The target surface covered by this binder is a greasy patch ringed by positive charge. It is formed by one helix, together with a nearby loop and the helix that follows it. The protein is an anti-sigma factor antagonist from a Gammaproteobacteria bacterium, and the binder is a 71-residue minibinder made of three helices. No binding was measured: the structures and the effects of every change alike come from a structure prediction model.

Target sequence: MEVKAERIGKTLVLAPVGHIETVGAGEFQRYINEEIENTDETVILDMGGVPTVSSAALRGVLLAARQAEDRGVTLVICSLTPPVREVFKMVGFDRLFTVTDSRDAALNA

Starting binder sequence: STLKEEASELLDFYGKLYEPMDKRMKKFIKKMEKKIKKAEKIKDFEKREKKMEKIFDEILDFFVQYKKENQ

In silico complex, binder last:
Amino acid sequence: MEVKAERIGKTLVLAPVGHIETVGAGEFQRYINEEIENTDETVILDMGGVPTVSSAALRGVLLAARQAEDRGVTLVICSLTPPVREVFKMVGFDRLFTVTDSRDAALNA
Amino acid sequence: STLKEEASELLDFYGKLYEPMDKRMKKFIKKMEKKIKKAEKIKDFEKREKKMEKIFDEILDFFVQYKKENQ
């Protein structure tokens, strides 16, 4: 798994690419914790490069959200692929997180 | 454990999402809370984390099936 990161003002954009099946939970948690700065207001998790998710990846997203919350940083998820969007609906994550259709929408959220 | 905390919060989230909880939901939540407490007592870190992962997956699977049955 590779994660592309860029900062736009007080927003950190993290874009994982590829399959998150084997290292999702711990790697997400560790990466988020290492990349967030105390001056950040928002973290955008751009899932557009992620074709599928496992339970481990879902645990990783929850752990990442906790890390952001503990630091006072808002988490927004964007660009869910259709298969991942369906999984999010089935587990109720669409009710738990702020989800936008695109990165641009997340930046303006 | 962070995974323990997330499993507990997921149970709380689902309990609130399906308020008022029916008997099946209440029974499942109690069962998972007991499993979490028992898993915390496992001394081997790797075995404890593996058990906690299975509990988390069991919670997700239950709510997927519960949602299908109550639509």

On the target, Leu58, Leu62, Leu63, Met90, Val91 and Leu96 supply most of the apolar surface, while Arg59, Arg66 and Arg95 supply the charge. The binder meets them with helices 1 and 3. From helix 1, Glu5, Glu6 and Glu9 pair with target Arg66, Phe13 lies against Gly92, Arg95 and Leu96, and Tyr14 reaches Val91. From helix 3, Glu53, Phe56 and Asp57 gather around Arg59, and Leu60 sits over Ser55, Leu58 and Val91. This starting design is the first incumbent, and each variant is compared with the incumbent of its moment.

The first variant is Tyr14Trp, on helix 1. Tyr14 packs against target Val91, and its side chain hydrogen-bonds to that residue's backbone. The change is predicted to be neutral, and the incumbent stays. Trp14 keeps both contacts, though binder Lys67 loses a hydrogen bond to the backbone of target Lys89. A likely reason for the small effect is that both side chains are aromatic and able to hydrogen-bond.

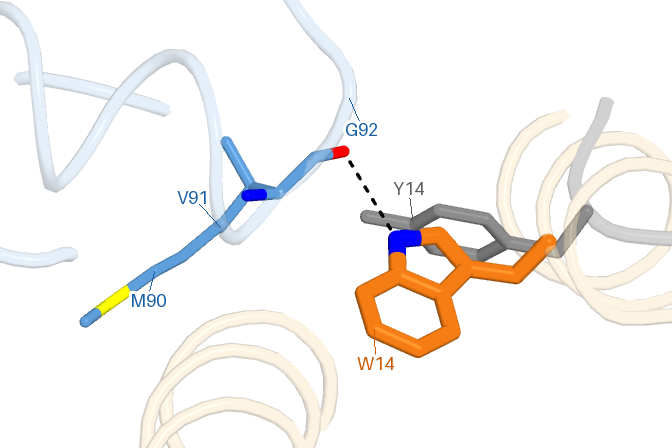
Tyr14Trp near target Met90, Val91 and Gly92, with the old side chain in gray, the new one in orange and the target's residues in blue. Dashes in these pictures mark polar contacts in a single prediction; the text follows the consensus of the predictions, so the two can differ.

Next comes Glu6Tyr, also on helix 1. Glu6 forms a salt bridge with target Arg66 and packs on Leu63 and Arg66. This variant is less likely to bind, by the model, and is not carried forward. Tyr6 has no reliably predicted position, so its contacts cannot be read. Tyrosine has no negative charge to offer Arg66, which probably contributes to the loss.

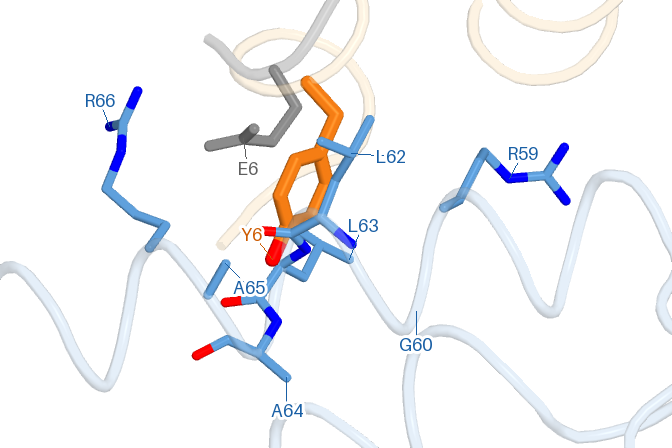
Glu6Tyr laid onto the earlier design's pose, near target Arg59, Leu62, Leu63 and Arg66.

Leu60Phe alters the middle of helix 3, where Leu60 packs on target Ser55, Leu58 and Val91. The variant ranks higher and becomes the incumbent. Phe60 packs on Leu58 and Val91 and adds Phe93, while binder Leu17 now touches target Arg95. The larger, aromatic side chain probably covers more of this apolar surface.

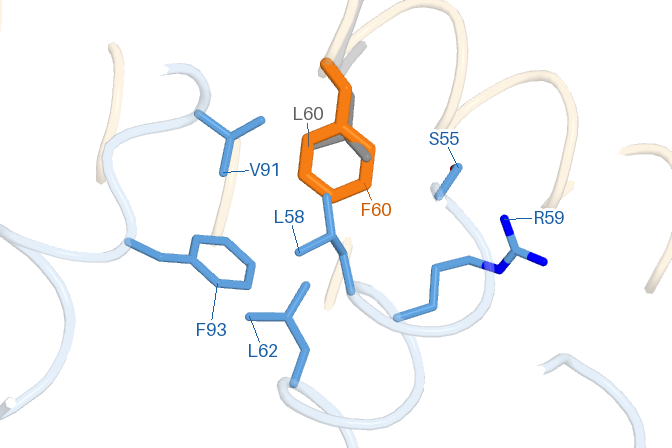
Leu60Phe near target Ser55, Leu58, Arg59, Leu62, Val91 and Phe93.

Glu9Gln/Phe60His pairs a change on each contacting helix. Glu9 forms a salt bridge with target Arg66, and Phe60 packs on Leu58, Val91 and Phe93. Computed binding goes down by a wide margin, so the incumbent stands. Neither new side chain is placed with confidence. Glutamine removes a charge and histidine is more polar than phenylalanine; either could hurt, and the pair does not show which matters more.

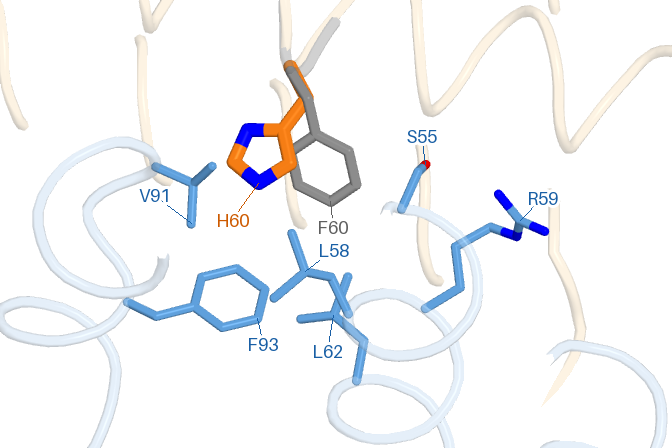
Phe60His laid onto the earlier design's pose, near target Ser55, Leu58, Arg59, Leu62, Val91 and Phe93.

Glu53Asn/Phe63Val changes two residues of helix 3. Glu53 packs on target Arg59 and forms a salt bridge with it; Phe63 packs on Val91 and Gly92. Together the changes are predicted to be beneficial, and both are carried forward. Asn53 hydrogen-bonds to Arg59, and Val63 keeps only Val91. Elsewhere, Glu6 swaps its salt bridge from Arg66 to Arg59, Glu5 picks up Arg66, and Leu10 gains a contact with Leu62. The gain may come from this wider rearrangement, but it cannot be assigned to either change.

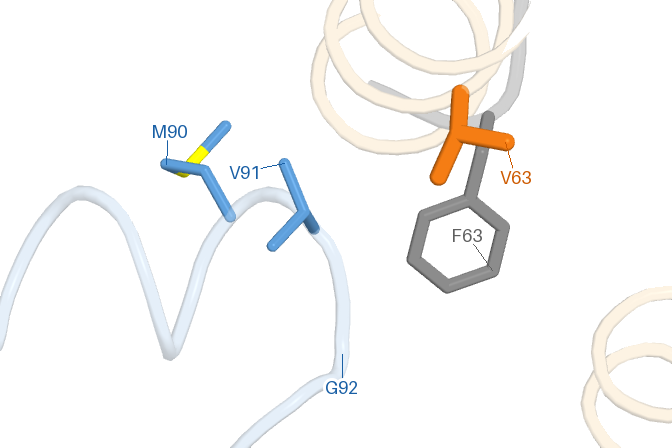
Phe63Val near target Met90, Val91 and Gly92.

In Leu17Asp, an apolar residue of helix 1 that packs on target Arg95 gives way to an acidic one. On charge alone, an acid beside an arginine looks reasonable. The variant ranks lower, however, and is dropped. Asp17 touches Arg95 only through a hydrogen bond from its own backbone, with no salt bridge. The lost apolar packing is the likely cost.

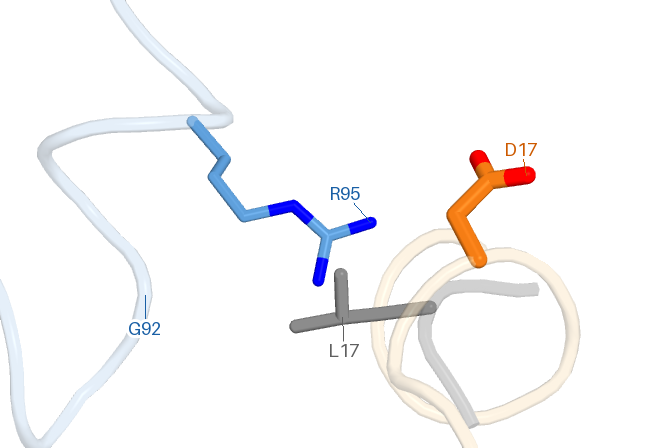
Leu17Asp near target Gly92 and Arg95.

Glu33Lys falls on helix 2, where Glu33 has no steady contact with the target. The variant is more likely to bind, by the model, and it replaces the incumbent. Lys33 does not make a steady contact either. What changes lies elsewhere: Glu6 pairs with target Arg66 again, Asp57 forms a salt bridge with Arg59 and Asn53 packs on it, while Glu5 and Glu49 each lose a salt bridge. These shifts accompany the gain, but they do not explain how a distant charge reversal would cause it.

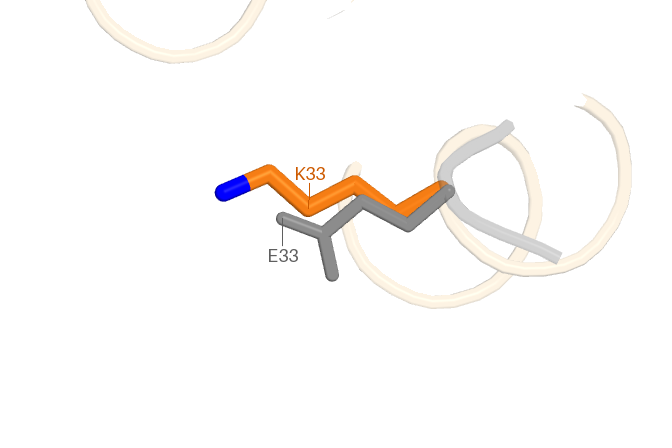
Glu33Lys, with no target residue close enough to be drawn.

Tyr14Phe/Phe56Ile joins a change on helix 1 to one on helix 3. Tyr14 packs on target Val91 and hydrogen-bonds to its backbone, while Phe56 packs on Arg59 and Leu62. The predicted effect is strongly deleterious, and the incumbent is kept. Neither Phe14 nor Ile56 has a dependable position. Phe14 lacks the hydroxyl needed for the hydrogen bond, which may be part of the problem, but the loss of an aromatic ring at position 56 could matter as much.

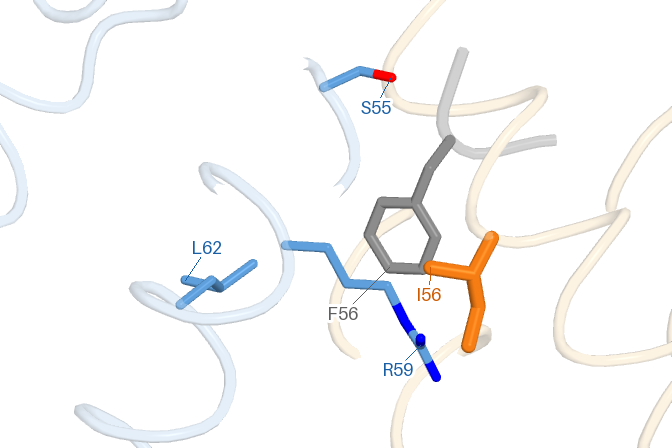
Phe56Ile near target Ser55, Arg59 and Leu62.

Glu9Gln/Phe13Met is confined to helix 1. Glu9 holds its salt bridge with target Arg66, and Phe13 packs on Gly92, Arg95 and Leu96. This variant falls far below the incumbent in the ranking and is set aside. Gln9 still packs on Arg66 without the salt bridge, and Met13 touches Leu96 and Phe97 but no longer Gly92 or Arg95. Glu6 also loses its contacts with Arg66. Weaker charge pairing is a plausible cause, although the methionine may share the blame.

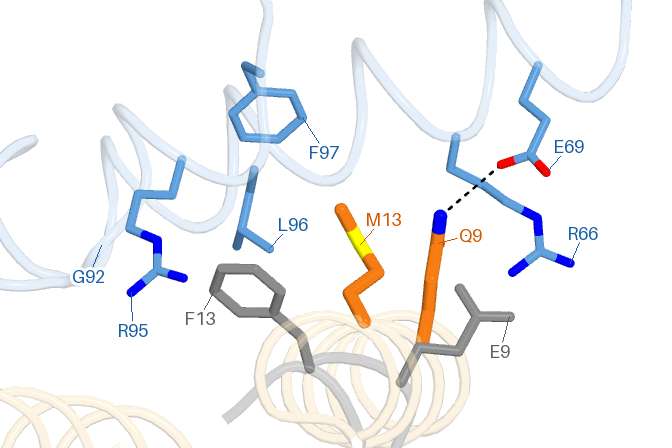
Glu9Gln and Phe13Met near target Arg66, Glu69, Gly92, Arg95, Leu96 and Phe97.

Phe60Tyr adds a single hydroxyl to a side chain that packs on target Ser55, Leu58, Val91 and Phe93. Computed binding drops sharply, and phenylalanine remains. Tyr60 touches the same four residues, so its own contacts do not account for the size of the drop; losses at binder Leu3 and Lys67 are the visible differences. The added polarity may be poorly suited to a mostly apolar site.

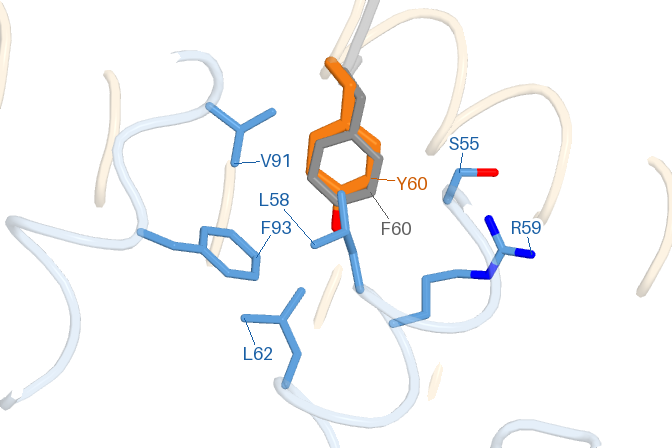
Phe60Tyr near target Ser55, Leu58, Arg59, Leu62, Val91 and Phe93.

At the same position, Phe60Thr replaces the ring and its four contacts with a small, partly polar side chain. The model ranks it far lower, and it is not adopted. Thr60 reaches only Val91. The likely reason is plain: too little side chain is left to cover the apolar surface.

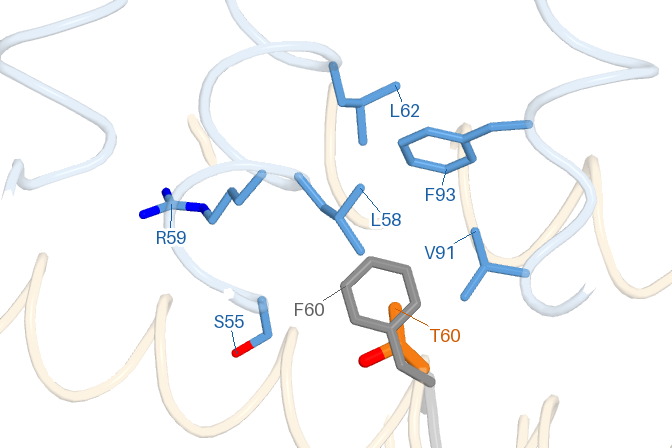
Phe60Thr near target Ser55, Leu58, Arg59, Leu62, Val91 and Phe93.

Ser1Arg/Leu10Met places a positive charge at the binder's first residue and alters an apolar one on helix 1. Ser1 packs on target Arg66, and Leu10 on Leu62. The pair is predicted to be highly deleterious, leaving the incumbent in place. Arg1 forms a salt bridge with target Glu69 but also sits close to the like-charged Arg66, while Met10 keeps Leu62 and adds Leu96. Repulsion from Arg66 is a possible cause, though the variant does not separate the two changes.

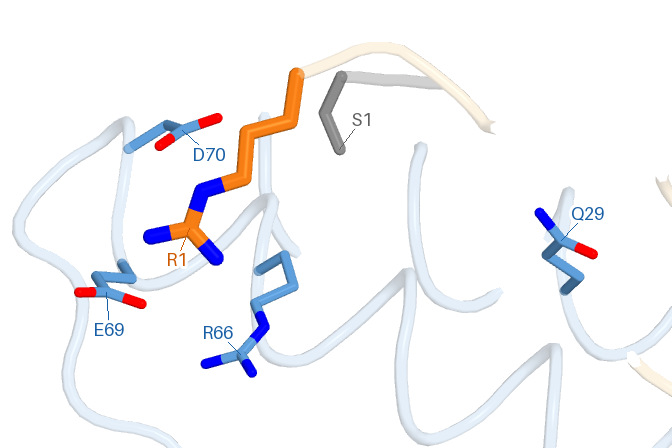
Ser1Arg near target Gln29, Arg66, Glu69 and Asp70.

Arg24Glu reverses a charge on helix 2, at a residue with no steady target contact. The model sees almost no difference, and the incumbent is unchanged. Glu24 makes no steady contact either, which fits a position away from the interface.

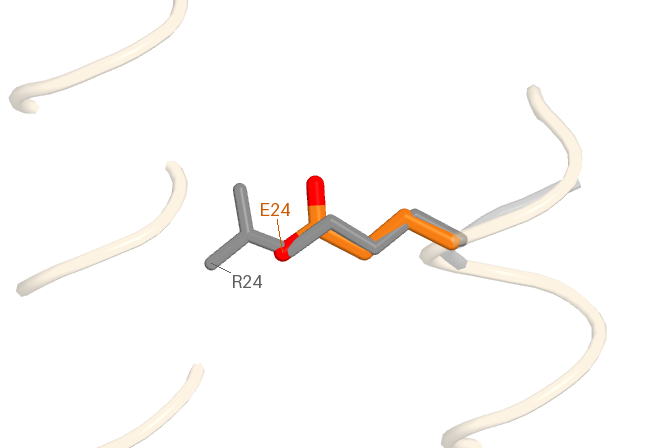
Arg24Glu, with no target residue close enough to be drawn.

Glu6Asp/Val64Ile makes two conservative changes. Glu6 forms a salt bridge with target Arg66 and packs on Leu63 and Arg66; Val64, on helix 3, packs on Met90. The variant is predicted to bind better and becomes the incumbent with both changes. Asp6 preserves all of the old contacts, and Ile64 packs on Val91 instead of Met90. The backbone of Ser1 now hydrogen-bonds to Asp70, and Phe56 gains Leu63. Keeping the acid while enlarging an apolar side chain suits this surface, but the benefit belongs to the pair.

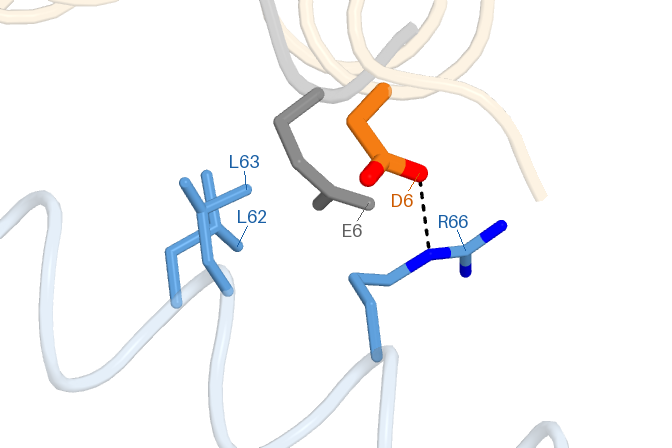
Glu6Asp near target Leu62, Leu63 and Arg66.

Lys67Gln alters the far part of helix 3, where Lys67 packs on target Met90. The variant is much less likely to bind, by the model, and lysine is retained. The whole binder settles in a shifted pose, with Gln67 only grazing Lys89, Met90 and Val91. Glutamine is shorter and uncharged, and either difference may contribute.

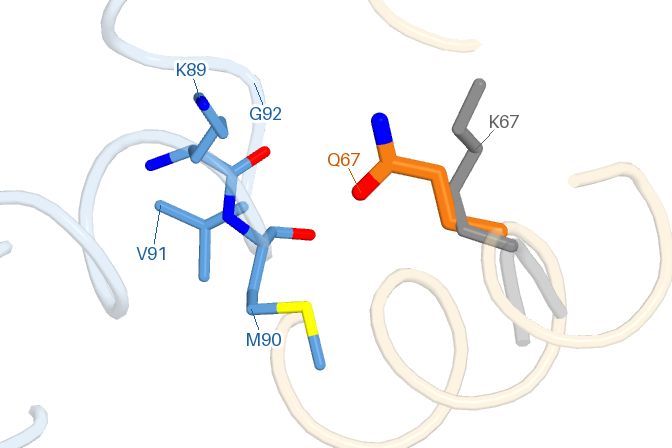
Lys67Gln, with the old binder laid onto the new pose, near target Lys89, Met90, Val91 and Gly92.

Glu9Asp/Phe60Leu shortens an acid on helix 1 and returns position 60 to leucine. Glu9 forms a salt bridge with target Arg66; Phe60 now packs on Ser55, Leu58, Arg59, Val91 and Phe93. The model places this variant below the incumbent, which is kept. Asp9 retains the salt bridge, and Leu60 touches the same five residues. The contact lists therefore say little about the loss, although leucine's smaller, non-aromatic side chain may fill the site less well.

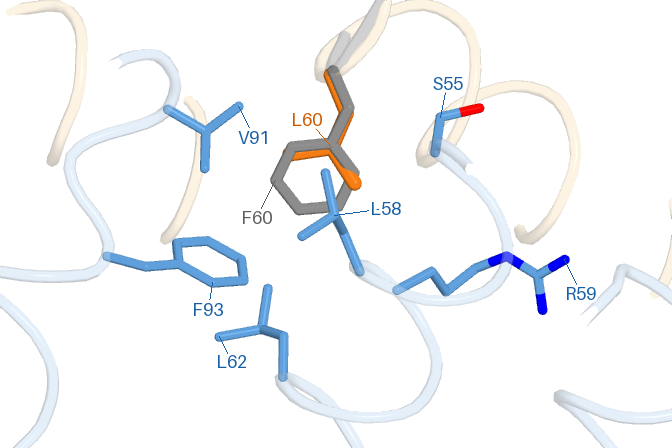
Phe60Leu near target Ser55, Leu58, Arg59, Leu62, Val91 and Phe93.

Asp57Gln/Lys67Ile removes a charge from each of two helix 3 residues. Asp57 forms a salt bridge with target Arg59 and packs on Ser55 and Ala56, while Lys67 packs on Met90. Predicted binding suffers a large loss, and neither change is kept. Gln57 packs only on Ser55, Ile67 still packs on Met90, and the pose shifts. The missing salt bridge to Arg59 is a reasonable suspect, but the loss of lysine cannot be excluded.

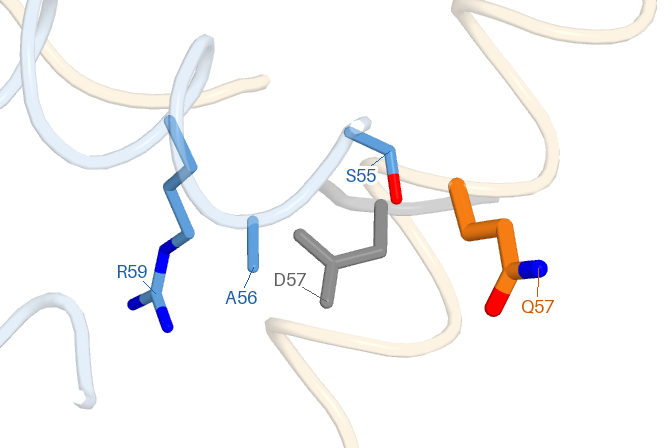
Asp57Gln near target Ser55, Ala56 and Arg59.

Asn53Glu/Phe60Leu puts the starting residues back at two positions. Asn53 packs on target Arg59 and hydrogen-bonds to it through its backbone; Phe60 has its five contacts, from Ser55 to Phe93. The combination ranks lower, so asparagine and phenylalanine stay. Glu53 recovers a salt bridge with Arg59, and Leu60 again touches everything Phe60 did. The extra salt bridge does not rescue the variant, and the smaller side chain at position 60 may again be a cost.

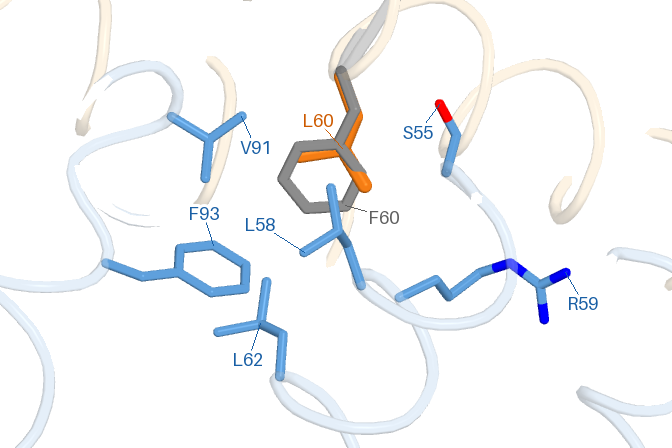
Phe60Leu near target Ser55, Leu58, Arg59, Leu62, Val91 and Phe93.

Phe13Trp/Leu17Trp enlarges two neighbors on helix 1. Phe13 packs on target Gly92, Arg95 and Leu96, and Leu17 packs on Arg95. The pair is predicted to be severely deleterious, and the incumbent holds. Both tryptophans keep the old contacts, yet the pose shifts, and Ser1, Leu3 and Asp6 each lose a contact. The added bulk may push the helix out of its former place.

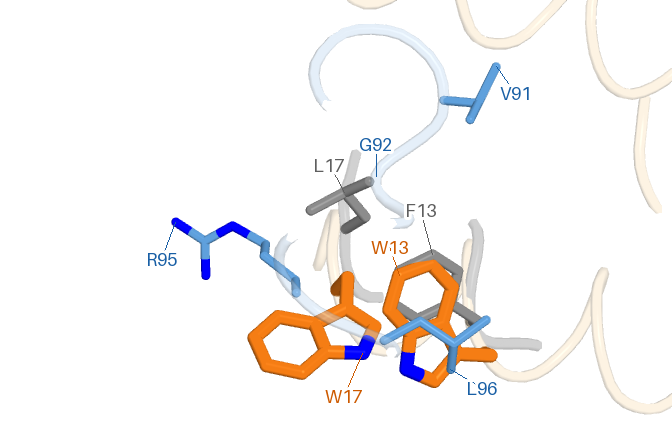
Phe13Trp and Leu17Trp near target Val91, Gly92, Arg95 and Leu96.

The last incumbent, and the best design overall, carries Glu6Asp, Glu33Lys, Glu53Asn, Leu60Phe, Phe63Val and Val64Ile. It is predicted to be far more likely to bind than the starting design, and its modelled interface is confident.

Final binder sequence: STLKEDASELLDFYGKLYEPMDKRMKKFIKKMKKKIKKAEKIKDFEKREKKMNKIFDEIFDFVIQYKKENQ

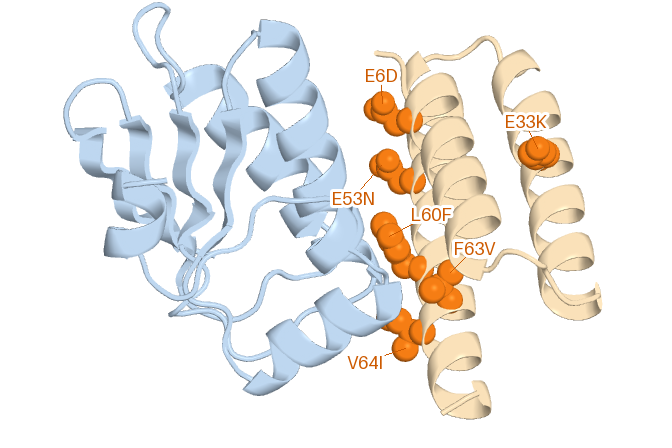
The whole final complex, with the target in pale blue, the binder in pale orange and the side chains that differ from the start as orange spheres.

The predictions favor a binder that lays an apolar strip over the target's greasy patch and sets acids against its arginines. Position 60 gives the clearest lesson. Phenylalanine, over target Leu58, Val91 and Phe93, outranks leucine when changed alone, and tyrosine and threonine rank far below it. Histidine also fares badly, though only in a pair. This site wants a large, purely apolar aromatic side chain.

Around target Arg66, position 6 favors an acid: aspartate is accepted within a successful pair, while tyrosine alone is worse. Glu9 probably plays a similar part, but every change there came with another. Asp57 faces Arg59, and its replacement was also tested only in a pair. Asn53 belongs to the best design, yet its own contribution is not isolated.

Near Val91, position 14 accepts tyrosine or tryptophan, both able to hydrogen-bond to the backbone; phenylalanine appears only in a losing pair. Phe13 and Leu17 lie by Gly92, Arg95 and Leu96. There, an acid at 17 is unfavorable, and enlarging both residues together is strongly so. Lys67, beside Met90, is best left as lysine, since glutamine alone is costly. Ile64 suits the apolar edge, but its benefit is shared with Asp6.

What to avoid, by these predictions, is polarity or lost bulk at position 60, loss of the acid at position 6, and loss of lysine at position 67. Extra positive charge near Arg66 is a more tentative warning. Contact lists also have limits: some variants keep their contacts and still rank far lower, while a change on the outward-facing helix 2 can help without touching the target.